Q: How does a nanobody grip a surface where valines lie among charged glutamates and arginines? It has to cover the greasy spots without stranding a charge away from water. The target is a YrhB family protein from Streptomyces.

Target: MIEREAAVRAVEEQLERDYQQWRAVSVNATRMAVVRVEEHELVWIVSWQSEEFVRTRNSGYMLVGNGPYLVDRVDGGLHQIGVVR

Starting nanobody: QLQLVESGGGLVQPGGSLRLSCEASGFTSPLSYNYWYRQAPGKQRELVAFIRISGSTTYADSVKGRFTISRDNAKNTVYLQMNSLRPEDTAIYYCAKFLVGESDGDLYWGKGTPVTVSS

Predicted starting complex, target first:
Amino acid sequence: MIEREAAVRAVEEQLERDYQQWRAVSVNATRMAVVRVEEHELVWIVSWQSEEFVRTRNSGYMLVGNGPYLVDRVDGGLHQIGVVR
Amino acid sequence: QLQLVESGGGLVQPGGSLRLSCEASGFTSPLSYNYWYRQAPGKQRELVAFIRISGSTTYADSVKGRFTISRDNAKNTVYLQMNSLRPEDTAIYYCAKFLVGESDGDLYWGKGTPVTVSS
Repeated sequence: MIEREAAVRAVEEQLERDYQQWRAVSVNATRMAVVRVEEHELVWIVSWQSEEFVRTRNSGYMLVGNGPYLVDRVDGGLHQIGVVR
Repeated sequence: QLQLVESGGGLVQPGGSLRLSCEASGFTSPLSYNYWYRQAPGKQRELVAFIRISGSTTYADSVKGRFTISRDNAKNTVYLQMNSLRPEDTAIYYCAKFLVGESDGDLYWGKGTPVTVSS
């Protein structure tokens, strides 16, 4: 089973990859940080925000429309909620 | 309740070194972002360095190559190693911590430790 700390660390690493992809197409890209981790029966639900929000607690830096990551507790697989195919 | 206490500040000559410590007491967790800020007289508080949950770090341009942030989770302590100190590094240094938990986290601040760099 994937522990809570391992799930959060995996998401933080994914957020860095997400930032690198975002900055390749936008000068306004910003890094992201984890703000909450919730235990569920089969997954960890890991919520995130901009680093500026985490660092300042200023709501003006809050990202909108950003779904959390789910981390499978058995195999560690990551899925992002809120992405439409 | 989480409390943060900075130590290691003082008077030092230019070119000298200091190691600041930020010890957490009360409930804490390795699932945290940890920061050092400083505030010089008459200036706004500025970010100096921070260390992420993964251990990756970010530094202000003015301190890159001279300062190193690190942490020891077994001691609930975050450090700032400051080398090649300059008079412009004179400030009150504050540590801060953002705890990640089951609800949105909050930012906790220490009381500060003064650093003076002068001949």

A: All structures and binding changes here come from computer prediction, with nothing measured at the bench. Mutations are always in the binder, and numbering runs sequentially along each chain, not by an antibody scheme.

Q: The first candidate is P30->S + S54->T + D106->E. P30 grazes target E5, S54 hydrogen-bonds to target E12 through backbone and side chain, and D106 forms a salt bridge with target R57. Is the predicted effect enhancing, neutral or detrimental?

A: About neutral, so the start remains the incumbent. S30 gains a hydrogen bond to target E5, and T54 keeps both bonds while packing against target E12, but E106 loses the salt bridge. Gains and loss may cancel.

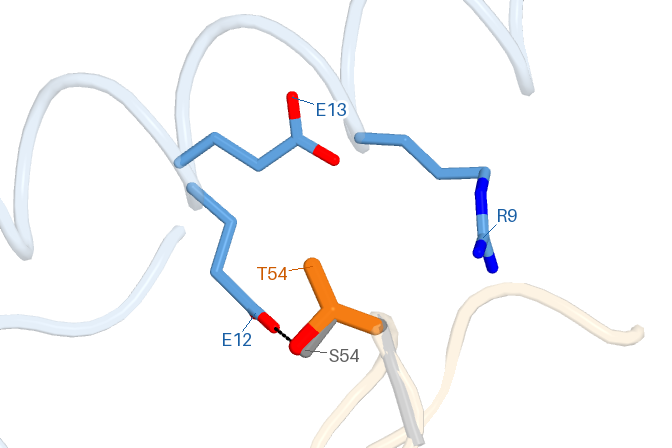
S54->T, with the old side chain gray, the new one orange, and target R9, E12 and E13 blue. These views use one predicted model apiece and draw its polar contacts as dashes; the text follows the consensus of the predictions, so the two can differ.

Q: In CDR3, D104 pairs with target R36, and the G105 backbone hydrogen-bonds to target R57. With D104->E + G105->P, would binding suffer?

A: Yes, predicted binding suffers greatly, and no reliable pose emerges. Proline restricts the backbone and glutamate moves the charge outward, so either could upset the loop.

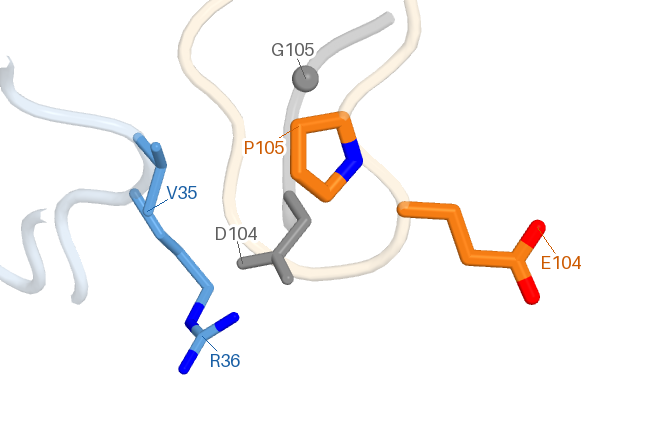
G105->P and D104->E beside target V35 and R36.

Q: L31 rests against target R4, E5 and V8, F98 against target V35 and V54, and G101 bonds backbone to backbone with target V37. Is the binder improved by L31->T + F98->M + G101->D?

A: It appears not; modelled binding is far worse, with no dependable placement. Shrinking two hydrophobic side chains may uncover the valines, though the mutations cannot be separated.

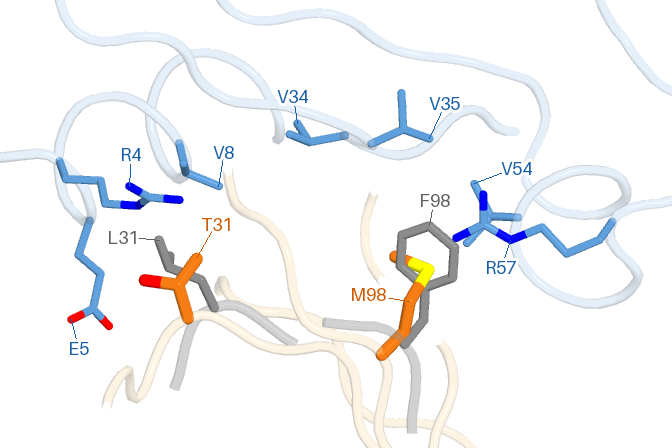
F98->M and L31->T with target R4, E5, V8, V35 and V54.

Q: Y33 in CDR1 lies against target E12 and A33, hydrogen-bonding to that glutamate and the target V34 backbone. S54 holds the same glutamate. Is Y33->N + S54->Y predicted to bind less or more avidly than the incumbent?

A: Much less avidly, and its pose is uncertain. Asparagine probably lacks the reach of tyrosine, while a ring at 54 may fit poorly beside target E12.

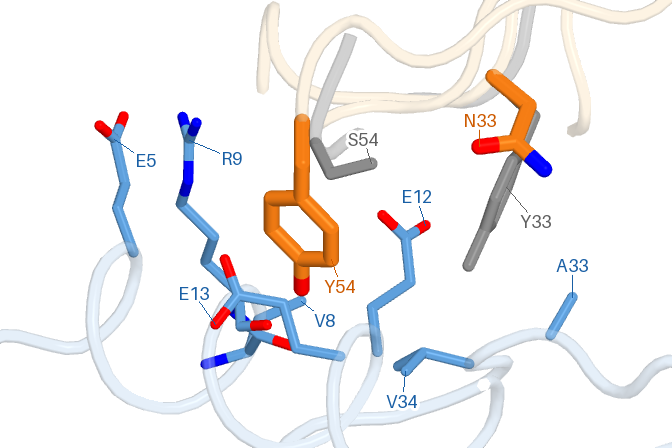
Y33->N and S54->Y laid onto the earlier design's pose, near target E12, A33 and V34.

Q: Y33->M + E102->D changes that tyrosine again, along with a glutamate near the like-charged target E39. Does it undermine what the incumbent does well?

A: Yes, severely, in the prediction, and there are no trustworthy contacts to read. Methionine cannot supply the tyrosine's hydroxyl bonds, which is one plausible cause.

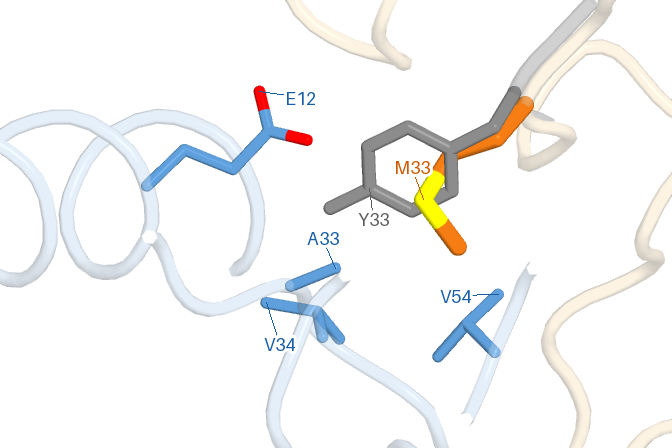
Y33->M among target E12, A33, V34 and V54.

Q: Y33->K + R52->W + G101->Y alters the same tyrosine, the arginine that pairs with target E51, and the glycine bonded to target V37. Would it be expected to raise or lower binding?

A: Lower it, most likely by a lot, with no settled pose. Losing both the tyrosine's bonds and a salt bridge could explain that, as could the added bulk.

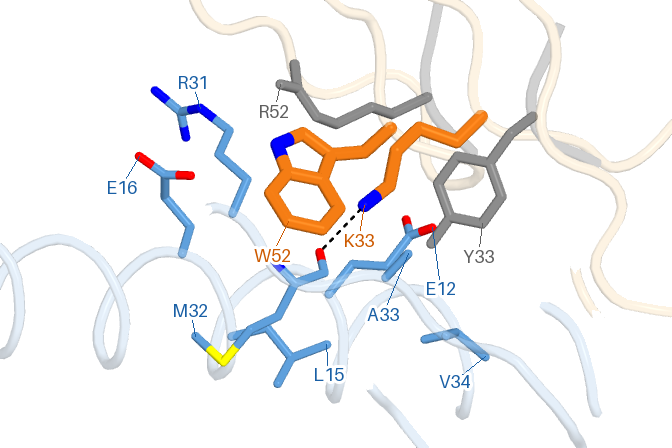
Y33->K and R52->W near target E12, R31, A33 and V34.

Q: Take S54->T + G101->L + E102->D, where the old residues respectively bond to target E12, bond to target V37 and sit near target E39. Is the computed effect enhancing, neutral or detrimental?

A: Enhancing, and this becomes the incumbent. T54 adds packing to its bonds with target E12, and L101 keeps the backbone bond. D102 only brushes target R36, V37 and E38, while binder V100 now rests against target V37. Less repulsion and closer packing may both help, but no single mutation can take the credit.

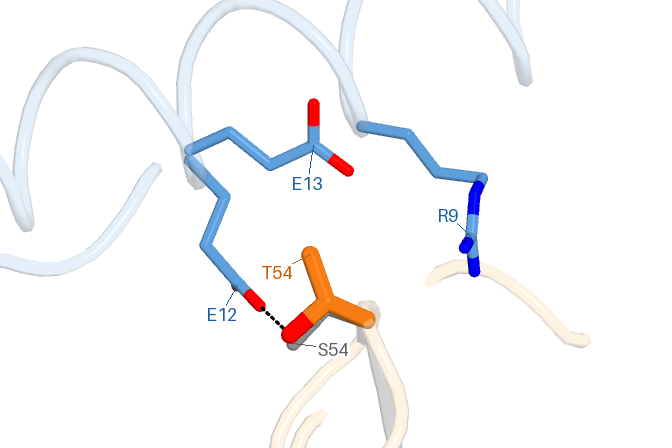
S54->T beside target R9, E12 and E13.

Q: I53 in CDR2 leans on target V8, and its backbone bonds to target R9 and E12. If I53->S were made, would binding suffer?

A: Yes, predicted binding falls sharply, leaving no convincing pose. Serine could make the same backbone bonds, so the hydrophobic side chain seems to matter, perhaps by covering the valine and steadying the loop.

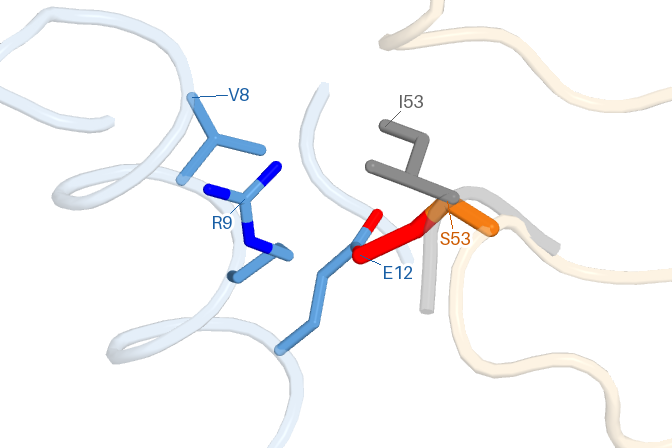
I53->S with target V8, R9 and E12.

Q: Next door, T54 both packs against and hydrogen-bonds to target E12. Is the binder improved by T54->Y?

A: It appears not; computed binding is far worse. Y54 still touches the glutamate but loses both hydrogen bonds, and binder I53 loses its bond to target R9. A like-charge approach between binder R71 and target R9 also goes, evidently without compensating. The site seems to need a hydroxyl close to the backbone.

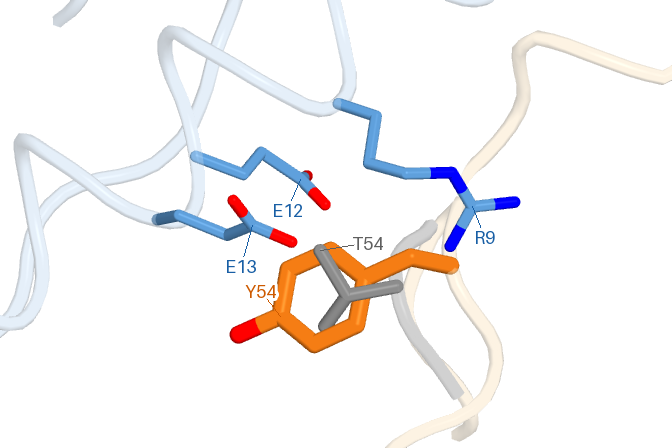
T54->Y with target R9, E12 and E13.

Q: T58 has no consistent target contact, and S103 only skims target V35 and R36. Is T58->D + S103->T expected to bind less or more avidly?

A: More avidly, and both are carried forward. The contacts do not explain it: T103 skims the same residues, and D58 sits near target E51, a like charge.

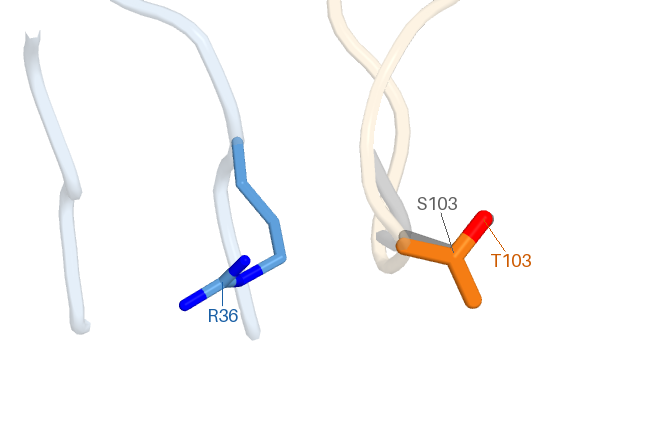
S103->T beside target R36.

Q: Y33->W + D58->I replaces the tyrosine bonded to target E12 and V34 and the aspartate near target E51. Does it undermine the incumbent?

A: Yes, predicted binding is much weaker, and the complex is poorly defined. Tryptophan is larger and lacks the hydroxyl, though removing the aspartate may contribute too.

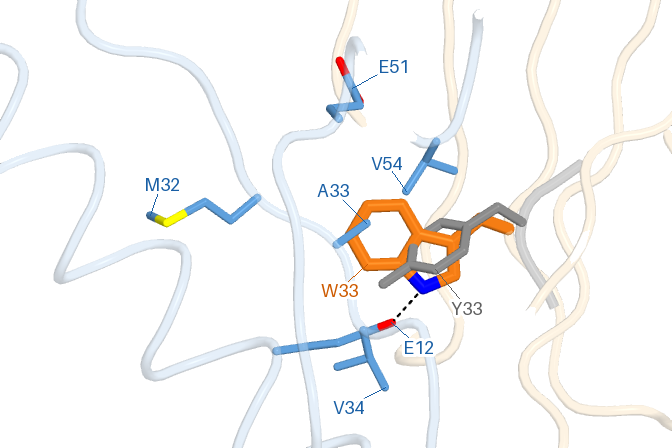
Y33->W among target E12, A33, V34 and E51.

Q: Y33 holds target E12 and V34, while R52 touches target E12, pairs with target E51 and lies near the positive target R31. Would Y33->M + R52->Y be expected to raise or lower binding?

A: Lower it, most likely steeply, with no clear docking. Any relief of repulsion is presumably outweighed by losing partners for the two glutamates.

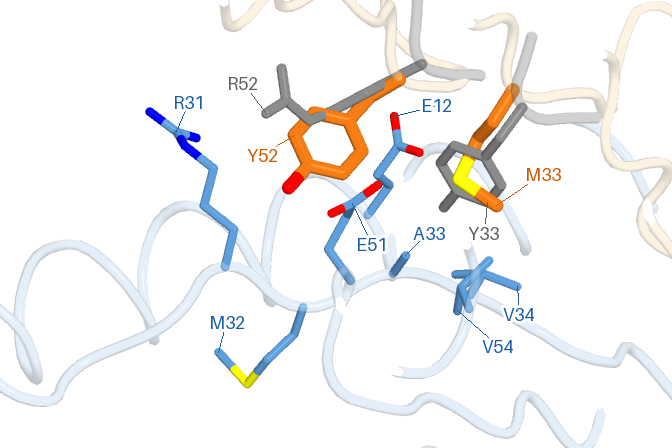
R52->Y and Y33->M near target E12, R31, V34 and E51.

Q: Y33->F + R52->K + L101->R keeps a ring and a positive charge facing those glutamates, and changes the residue whose backbone meets target V37. Is the predicted effect enhancing, neutral or detrimental?

A: Strongly detrimental, without a reliable pose. The tyrosine hydroxyl or arginine's forked hydrogen-bonding tip may be needed, but R101 could also be responsible.

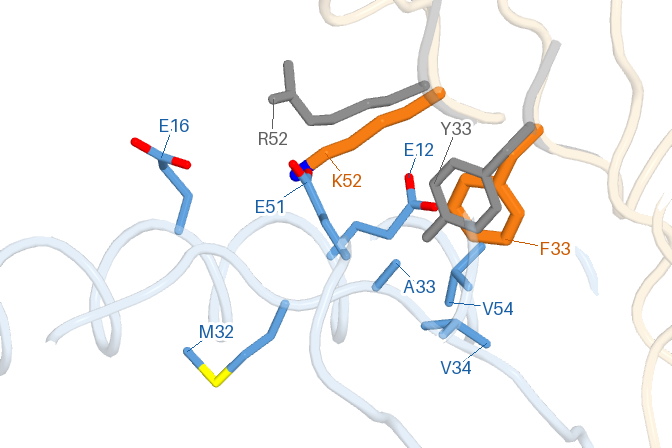
Y33->F and R52->K near target E12, A33, V34 and E51.

Q: L107 in CDR3 lies against target R57. With L107->T, would binding suffer?

A: Yes, modelled binding drops. T107 trades that packing for a hydrogen bond to the target V54 backbone. Leucine against the arginine's long side chain is apparently worth more.

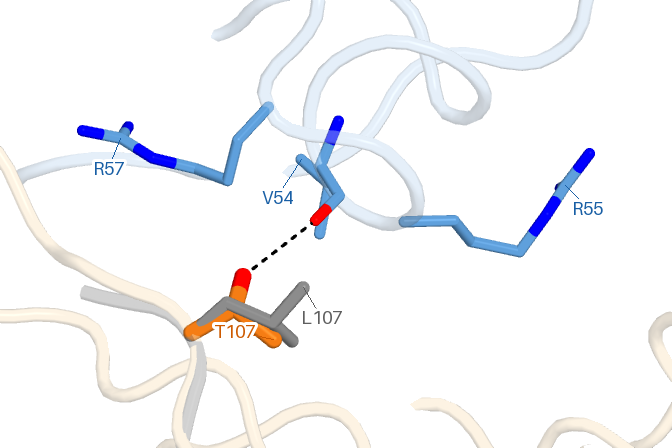
L107->T with target V54, R55 and R57.

Q: D58 still sits near the negative target E51. Is the binder improved by D58->G?

A: It appears not; predicted binding worsens. G58 makes no lasting contact. Binder F50 loses its packing with target E51, and binder V100 with target V37, while binder G105 swaps its bond to target R57 for one to the target V35 backbone. Glycine may loosen the strand and shift the fit.

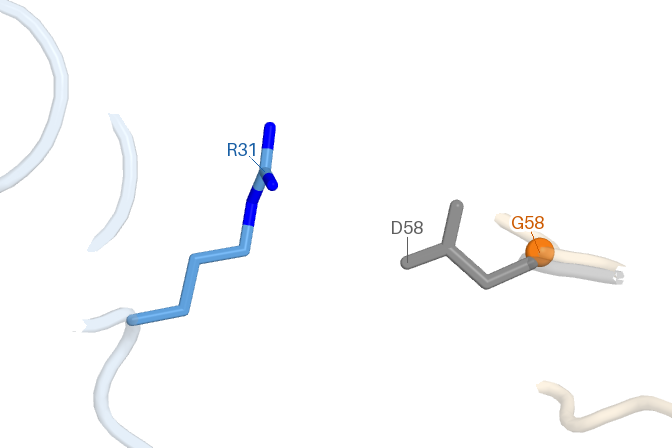
D58->G beside target R31.

Q: Binder Y35 rests against target R55. Is Y35->W predicted to bind less or more avidly than the incumbent?

A: More avidly, so it is kept. W35 meets the same arginine, and its broader ring probably suits the flat, positive group better. Binder R71 also moves clear of target R9, although binder V100 loses contact with target V37.

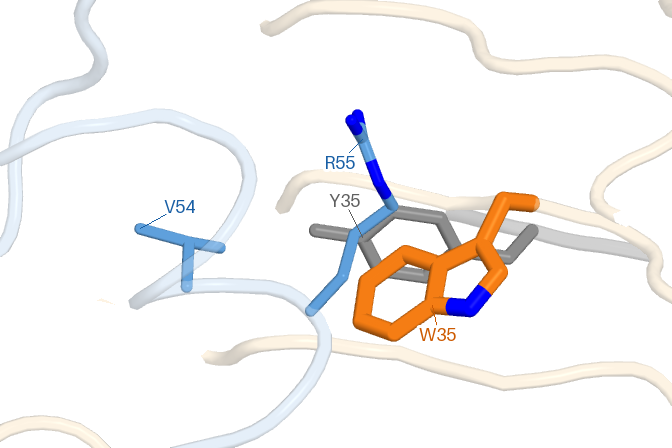
Y35->W beside target V54 and R55.

Q: Which design is best overall?

A: The one carrying Y35->W + S54->T + T58->D + G101->L + E102->D + S103->T. It is predicted to bind far better than the start, with a confidently modelled interface. Here D58 also forms a salt bridge with target R31, a possible clue to its value.

Final nanobody: QLQLVESGGGLVQPGGSLRLSCEASGFTSPLSYNWWYRQAPGKQRELVAFIRITGSTDYADSVKGRFTISRDNAKNTVYLQMNSLRPEDTAIYYCAKFLVLDTDGDLYWGKGTPVTVSS

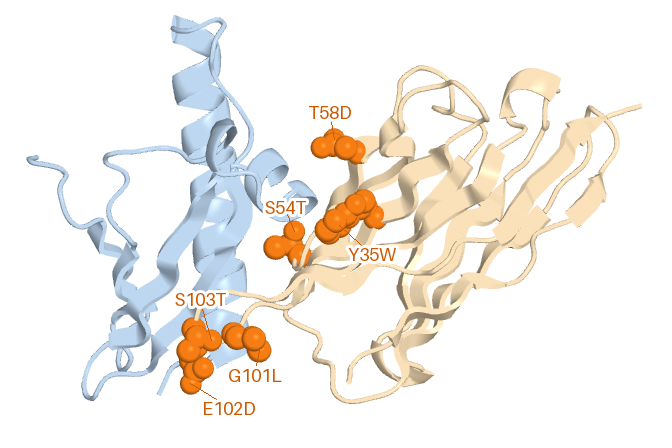
The whole final complex, with the target pale blue, the binder pale orange and side chains that differ from the start as orange spheres.

Q: What does this target want from a binder?

A: The predictions favor surrounding target E12 with hydrogen bonds, from a small hydroxyl residue at binder 54, the neighboring backbone and Y33. Every candidate replacing Y33 fares far worse, though none changes it alone.

They favor hydrophobic cover for the target's valines, most clearly from I53 and probably from L31, F98 and V100. Target R55 suits tryptophan at binder 35, and target R57 suits leucine at binder 107. Binder R52, D58 and D104 supply opposite charges for target E51, R31 and R36 respectively. Binder 101 bonds through its backbone, as either glycine or leucine.

They argue against serine at 53, a bulky ring at 54, glycine at 58 and threonine at 107, and less certainly against proline at 105.